# Edits to an antibody Fv against an Aeromonas salmonicida DUF1353 domain-containing protein

Target, the DUF1353 domain-containing protein: MLKYKTLAPMLFELLEPHTFTVNGIEYTVPAGFKTDGGTIPRALWAITSPTEYLDQYLVHDYLYTVGSQKCITRQSADALLRDSLIEAGMSTPLAYTVYITVRMFGGSHYVPH

Starting Fv, with heavy (HC) and light (LC) chains each numbered sequentially: VH: EVHLLESGGNLVQPGGSLRLSCAASGFTSSLDGISWVRQAPGKGLEWVSGVYFLVGITDYADAVKGRFTITRDNSKNTLYLQMNSLRAEDTAIYYCAKLEFLGSGFSLSSWGQGTLVTVSS VL: DIQMTQSPSSLSASVGDRVTITCQASQDIESDLAWYQQKPGKAPELRIYDATSLYTGVPSRFSGSGSGTDFTFTISSLQPEDIATYYCQQDDDSPFTFGPGTKVDIK

Predicted starting complex, target first:
């Protein structure tokens, strides 16, 4: 689990840079990046812990903020979320529920180029 | 084998209320939902509202926000559209349609026959 | 909300003609577009999903192309049963808005 500073009950600040890859290309979430899981519809908080998968939600929030500028589509960011949740131990049915929900309702949070 | 049947369309006065029902059966995936789509006489299709069944997340077109509400009975196969503060421009055939996840997005893969709502003095 | 436009609003063509209909989105919707056929007096029917994929049972004379903001629906050889109004719909972000429709008639 990455290291965070808690700023509020549902607001976290990344303390150290986090590097990840998409299709062999490396990306870095900078230290100081703030996440509230805001790209994940709030109704999902009733069925999954937002803090258990905070690392995966951080990356998703980041890609929704800068992904268009870095040539990552919203479709790719959402698929990465699903796959990374499964890899982190979330059940496949629940990971697909998260995925479907961001596919349906996440578009207003994705920053266009 | 998917069946959708709308009911409850009627003639109502402006400012009135009406509740539409969508009886749905034959759904095989928990990833699906239902949308309401309307079509004014001689006009195009207009998305009205929808729900994703598993989580119960709903959304509405701007034209109906605050006036229309989707609800479910304890029956998992019946959806309601409560329409309040009706206006003449709400006059339309109202369809319910299966919102099916296909590929990377959603499509209305099965449609009911529609129910007519007329809002007129 | 994402606004959708279509061109043309109507057309007439002969049986066997290639028919092309275009749809434009007010913002990049990637490939999140569906095409529907509505025959007179009937409910709409899904023909293309995800911009390019044929729905089950749809004849191969129907096709879709495009991504981003510009999309095309094609009937390679128009048949009499293809008389209908055709609608595009974006499914990138709820509310899932429709285009205004294109009426296709036979000459």

All structures and binding effects were computed rather than measured.

(1) HC S104D replaced a CDR-H3 serine that lay against target Q75, hydrogen-bonded to it, and bonded through its backbone to target R103. Modeling suggested that the edit greatly loosened binding relative to the starting design, which remained the reference. The variant could not be placed reliably on the target, so no contacts explained the loss. Added negative charge may have been unfavorable in this already acidic binding site.

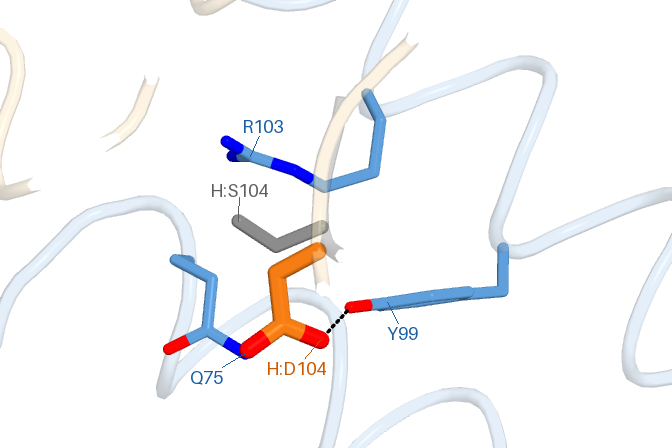
HC S104D is shown with the old side chain in gray, the new one in orange, and target Q75, Y99 and R103 in blue. The close-ups each come from a single predicted structure, whose polar contacts are dashed; the text goes by what most predictions agree on, which may be fewer bonds.

(2) HC F106M was combined with LC E30D. The phenylalanine had contacted target I100, R103 and M104, while the glutamate had lain along target T73, R74 and Q75, hydrogen-bonding to the backbone of the latter two. In this variant the predicted interaction was weakened, and neither edit was kept. HC M106 lost target R103 and LC D30 lost target R74, although LC D92 gained a salt bridge to target R103. Either removing the ring or shortening the acid could have been responsible.

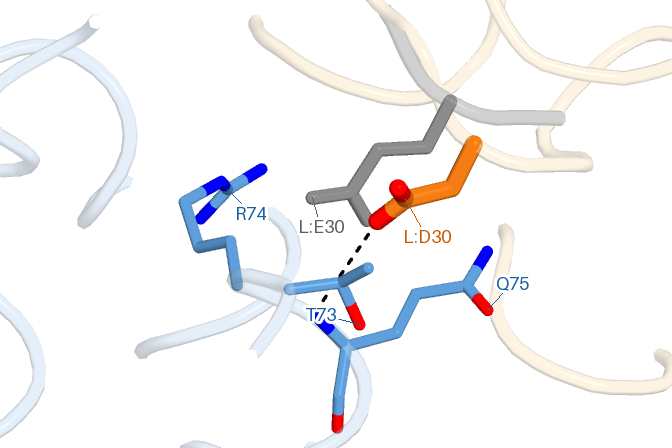
LC E30D is shown with target T73, R74 and Q75.

(3) HC L99F enlarged a CDR-H3 leucine that touched target M104. The prediction placed it about level with the reference, and it was not adopted. The phenylalanine still touched target M104, while LC D93 lost a hydrogen bond to the target G107 backbone and LC S94 lost contact with target F105. The ring apparently offered no net advantage over leucine.

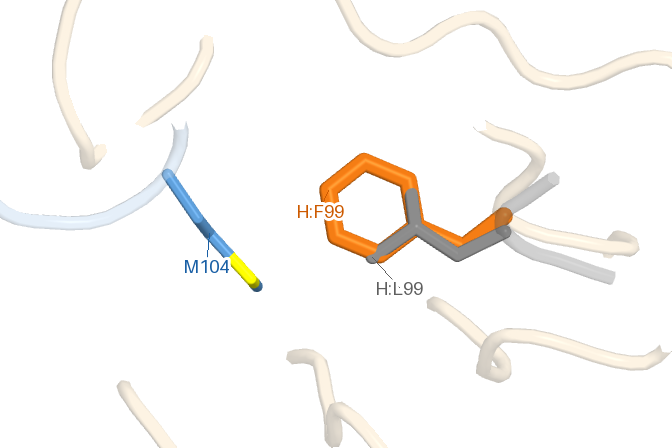
HC L99F is shown with target M104.

(4) HC F106W altered the CDR-H3 ring resting on target I100, R103 and M104. It made for an essentially unchanged binder in the model, and the reference stood. Tryptophan kept the same partners, and contacts appeared between HC L31 and target Y96, HC V55 and target T97, and LC S94 and target M104. The site seemed to accommodate a larger aromatic group without rewarding it.

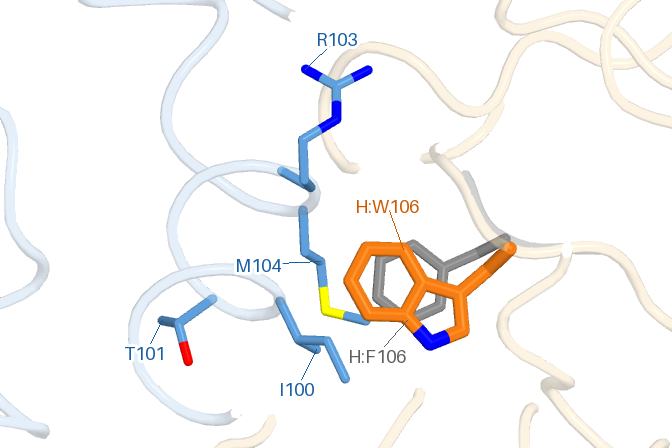
HC F106W is shown with target I100, T101, R103 and M104.

(5) HC L54V was paired with LC D92R. The CDR-H2 leucine had touched target T97, and the CDR-L3 aspartate had formed a salt bridge and a backbone hydrogen bond with target R74. Engineered into the reference, the pair tightened predicted binding, and both edits were carried forward. HC V54 still touched target T97. LC R92 kept the backbone bond and lay against target R74, bringing like charges together. HC D59 and LC S94 lost contact with target F105, and LC D93 lost its bond to target G107. These contacts did not readily explain the gain. Arginines can stack despite their charge, but neither edit could be credited alone.

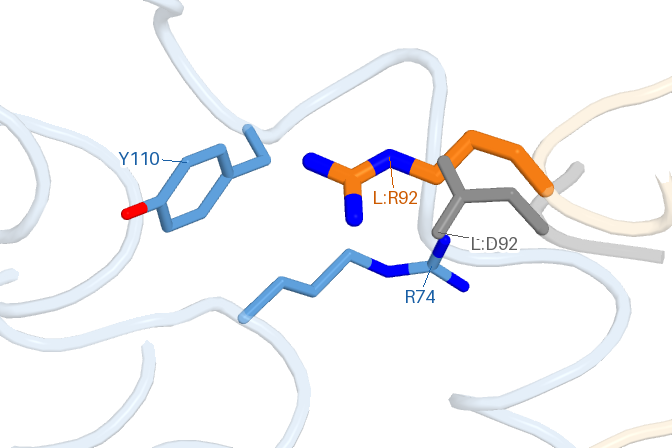
LC D92R is shown with target R74 and Y110.

(6) HC Y52T and HC F101Y changed two aromatic residues. The tyrosine had contacted target I100, M104 and F105, and the phenylalanine target Y99, I100 and R103. Modeling suggested much looser binding than for the reference, and both edits were dropped. No dependable bound arrangement emerged. Removing one ring from this largely nonpolar helical surface, or adding a hydroxyl to the other, might each have been costly.

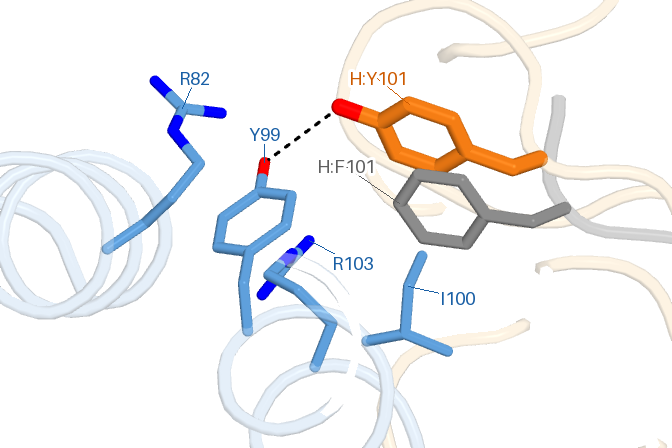
HC F101Y is shown with target R82, Y99, I100 and R103.

(7) LC E30G removed the CDR-L1 side chain that lay along target T73 to Q75 and hydrogen-bonded to the backbone of target R74 and Q75. In this variant the computed interaction was greatly weakened, so glutamate was retained. The binding geometry was uncertain. Glycine probably gave up a polar anchor and may also have made the loop more flexible, a reading compatible with the aspartate's reduced reach in step 2.

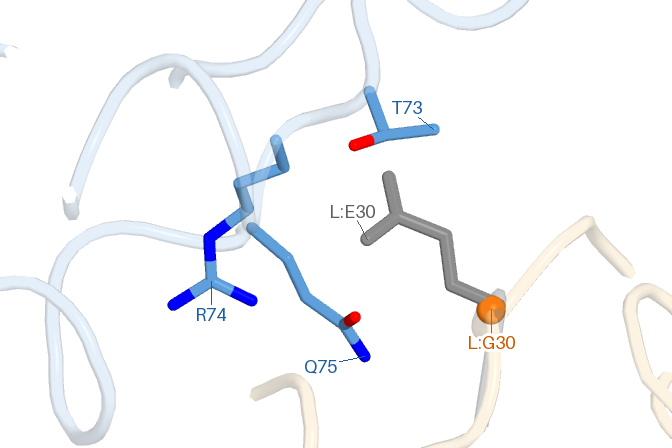
LC E30G, superimposed on the earlier design's pose, is shown with target T73, R74 and Q75.

(8) HC L99F and HC F101Y were combined, changing the leucine beside target M104 and the phenylalanine against target Y99, I100 and R103. The prediction placed the pair far below the reference, and it was discarded. No trustworthy complex was obtained. Because HC L99F had been neutral in step 3 and HC F101Y also featured in step 6, suspicion fell on the tyrosine hydroxyl, which can be costly to bury. That edit was not tested alone, however.

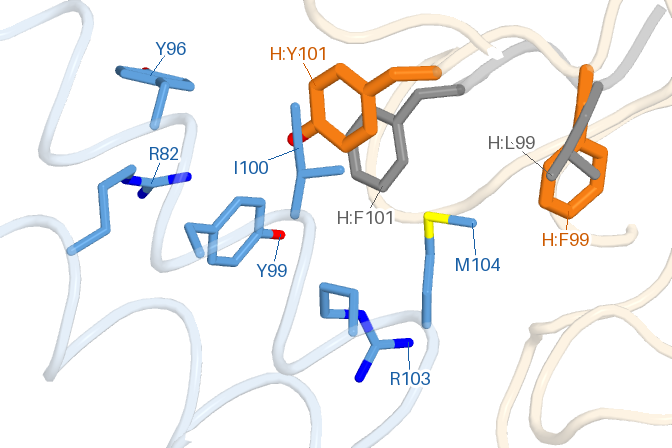
HC F101Y and HC L99F are shown with target R82, Y96, Y99, I100, R103 and M104.

(9) HC S104D was applied to the current reference, where the serine made only a backbone hydrogen bond to target R103. It made for a binder of about the same predicted strength and was not kept. The aspartate preserved that bond, touched target Q75 and hydrogen-bonded to target Y99, while LC S31 lost its bond to target Q75. The contrast with step 1 implied a dependence on background, perhaps because LC D92R had made the binding site less acidic.

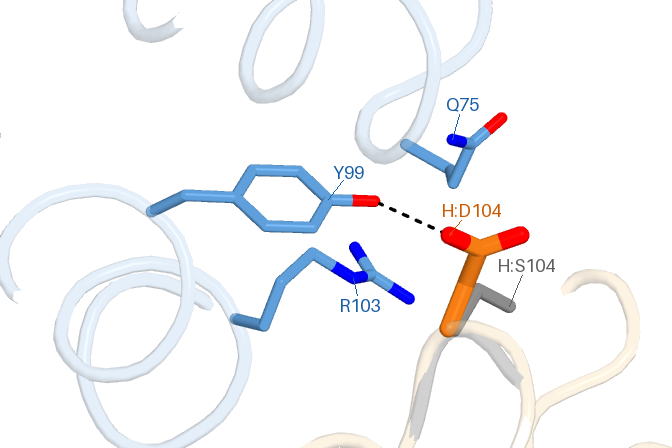
HC S104D is shown with target Q75, Y99 and R103.

(10) HC I57W replaced a CDR-H2 isoleucine touching target A43 and F105. Introduced into the reference, it tightened modeled binding and was carried forward. The tryptophan covered target M104 and F105, and nearby HC V55 gained contacts with target I100, T101 and F105. Meanwhile HC Y52 lost target F105, HC L99 lost target M104, and LC D93 lost its bond to the target S108 backbone. The broad indole probably seated CDR-H2 more fully on the hydrophobic patch, outweighing these losses.

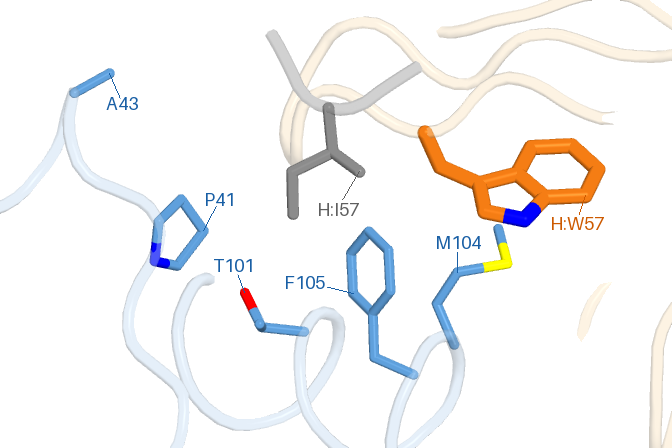
HC I57W is shown with target P41, A43, T101, M104 and F105.

(11) LC R92W replaced the arginine lying against the like-charged target R74. The modeled complex suggested tighter binding, and the variant became the reference. The tryptophan contacted target R74, G107 and Y110, hydrogen-bonded to the target G107 backbone, and bonded through its own backbone to target R74. LC D93 gained contact with target S108. Target Q75 met HC S104 but lost its packing with LC E30 and its bonds to LC S31 and D32. The indole likely relieved repulsion while supplying both a broad surface and a hydrogen-bond donor.

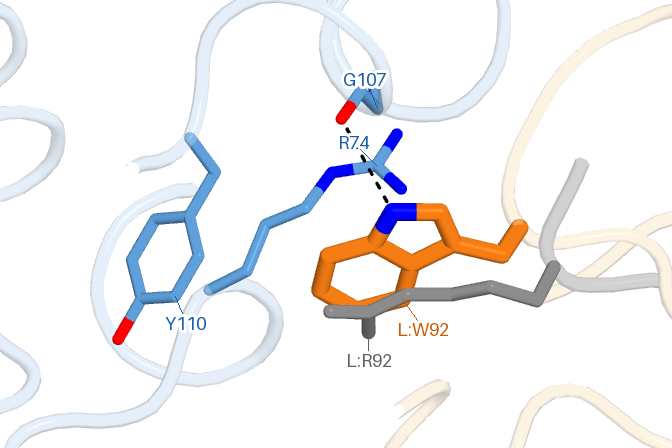
LC R92W is shown with target R74, G107 and Y110.

(12) LC W92I put a branched aliphatic side chain in place of the indole spanning target R74, G107 and Y110. In this variant the predicted interaction was sharply weakened, and tryptophan stayed. Isoleucine kept only the backbone bond to target R74, and LC D93 lost target S108. Hydrophobicity alone appeared insufficient without the ring's reach and polar NH.

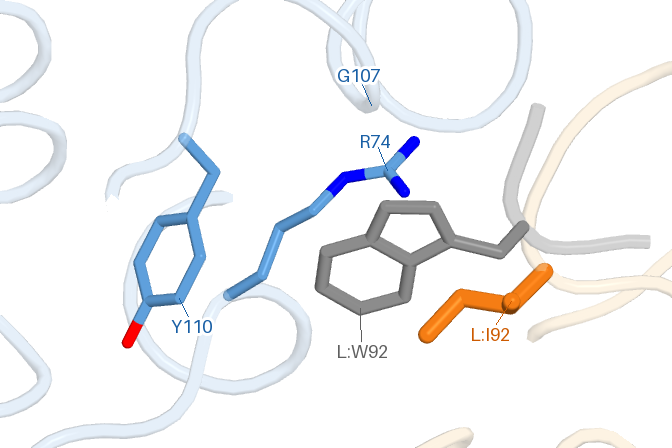
LC W92I is shown with target R74, G107 and Y110.

(13) HC V54R lengthened a residue that by now only grazed target T97. The calculation placed it roughly level with the reference, so valine was retained. Arginine hydrogen-bonded to target T97 and reached target I100. The cost of desolvating and ordering a long, charged side chain may have offset these contacts.

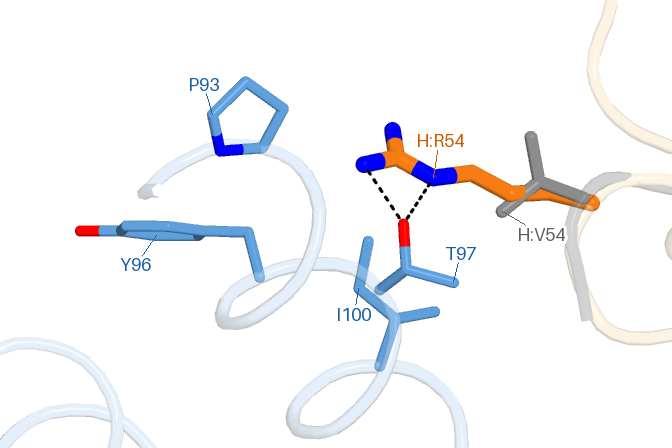
HC V54R is shown with target P93, Y96, T97 and I100.

(14) LC W92Q substituted an amide for the ring that contacted target R74, G107 and Y110. It made for a worse predicted binder and was not adopted. Glutamine kept the backbone bond and added a side-chain hydrogen bond to target R74, but missed target G107 and Y110. LC S31 regained its bond to target Q75, whereas HC V55 lost target I100 and LC D93 lost target S108. Polar bonding seemingly replaced only part of what the indole had provided.

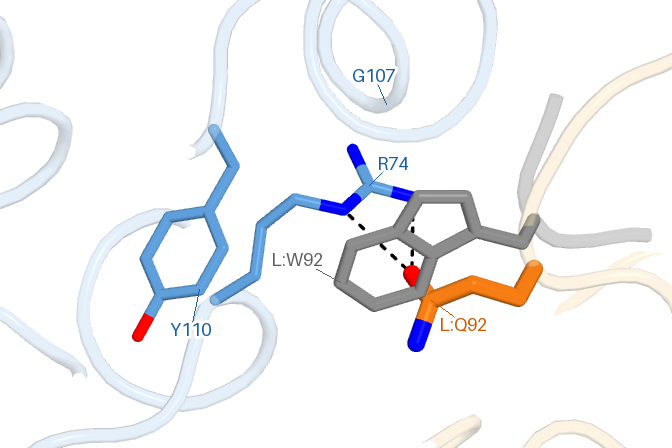
LC W92Q is shown with target R74, G107 and Y110.

The best design was that of step 11, which carried HC L54V, HC I57W and LC D92W relative to the start and was predicted to bind far better, with a confidently modeled interface.

Final sequence: VH: EVHLLESGGNLVQPGGSLRLSCAASGFTSSLDGISWVRQAPGKGLEWVSGVYFVVGWTDYADAVKGRFTITRDNSKNTLYLQMNSLRAEDTAIYYCAKLEFLGSGFSLSSWGQGTLVTVSS VL: DIQMTQSPSSLSASVGDRVTITCQASQDIESDLAWYQQKPGKAPELRIYDATSLYTGVPSRFSGSGSGTDFTFTISSLQPEDIATYYCQQDWDSPFTFGPGTKVDIK

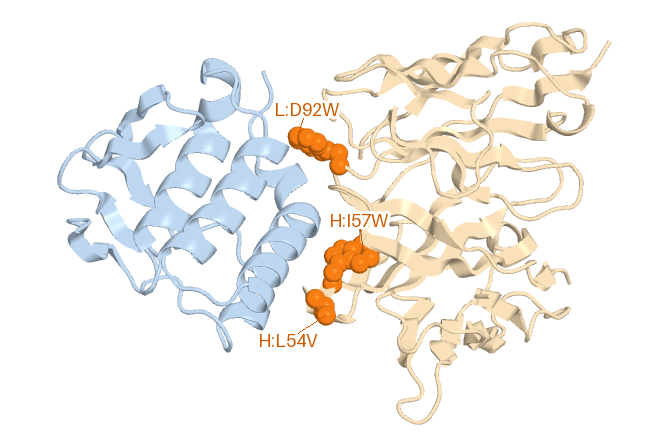
The final complex is shown with the target in pale blue, the binder in pale orange, and side chains that differ from the start as orange spheres.

Overall, the predictions favored aromatic coverage of the target's helical surface from Y99 to F105, supplied by HC Y52, W57, F101 and F106 and LC F96, with support from HC V55. At LC 92 they favored tryptophan, spanning target R74, G107 and Y110, over arginine, glutamine and especially isoleucine. They also favored glutamate at LC 30 for reaching the target backbone at R74 and Q75. LC D32, never edited, paired with target R74 and R103.

Larger side chains at HC 54, 99 and 106 brought no clear predicted gain, and aspartate at HC 104 was neutral at best. The models argued against removing the LC 30 side chain and, less certainly because they appeared only in pairs, against HC F101Y, HC Y52T, HC F106M and LC E30D.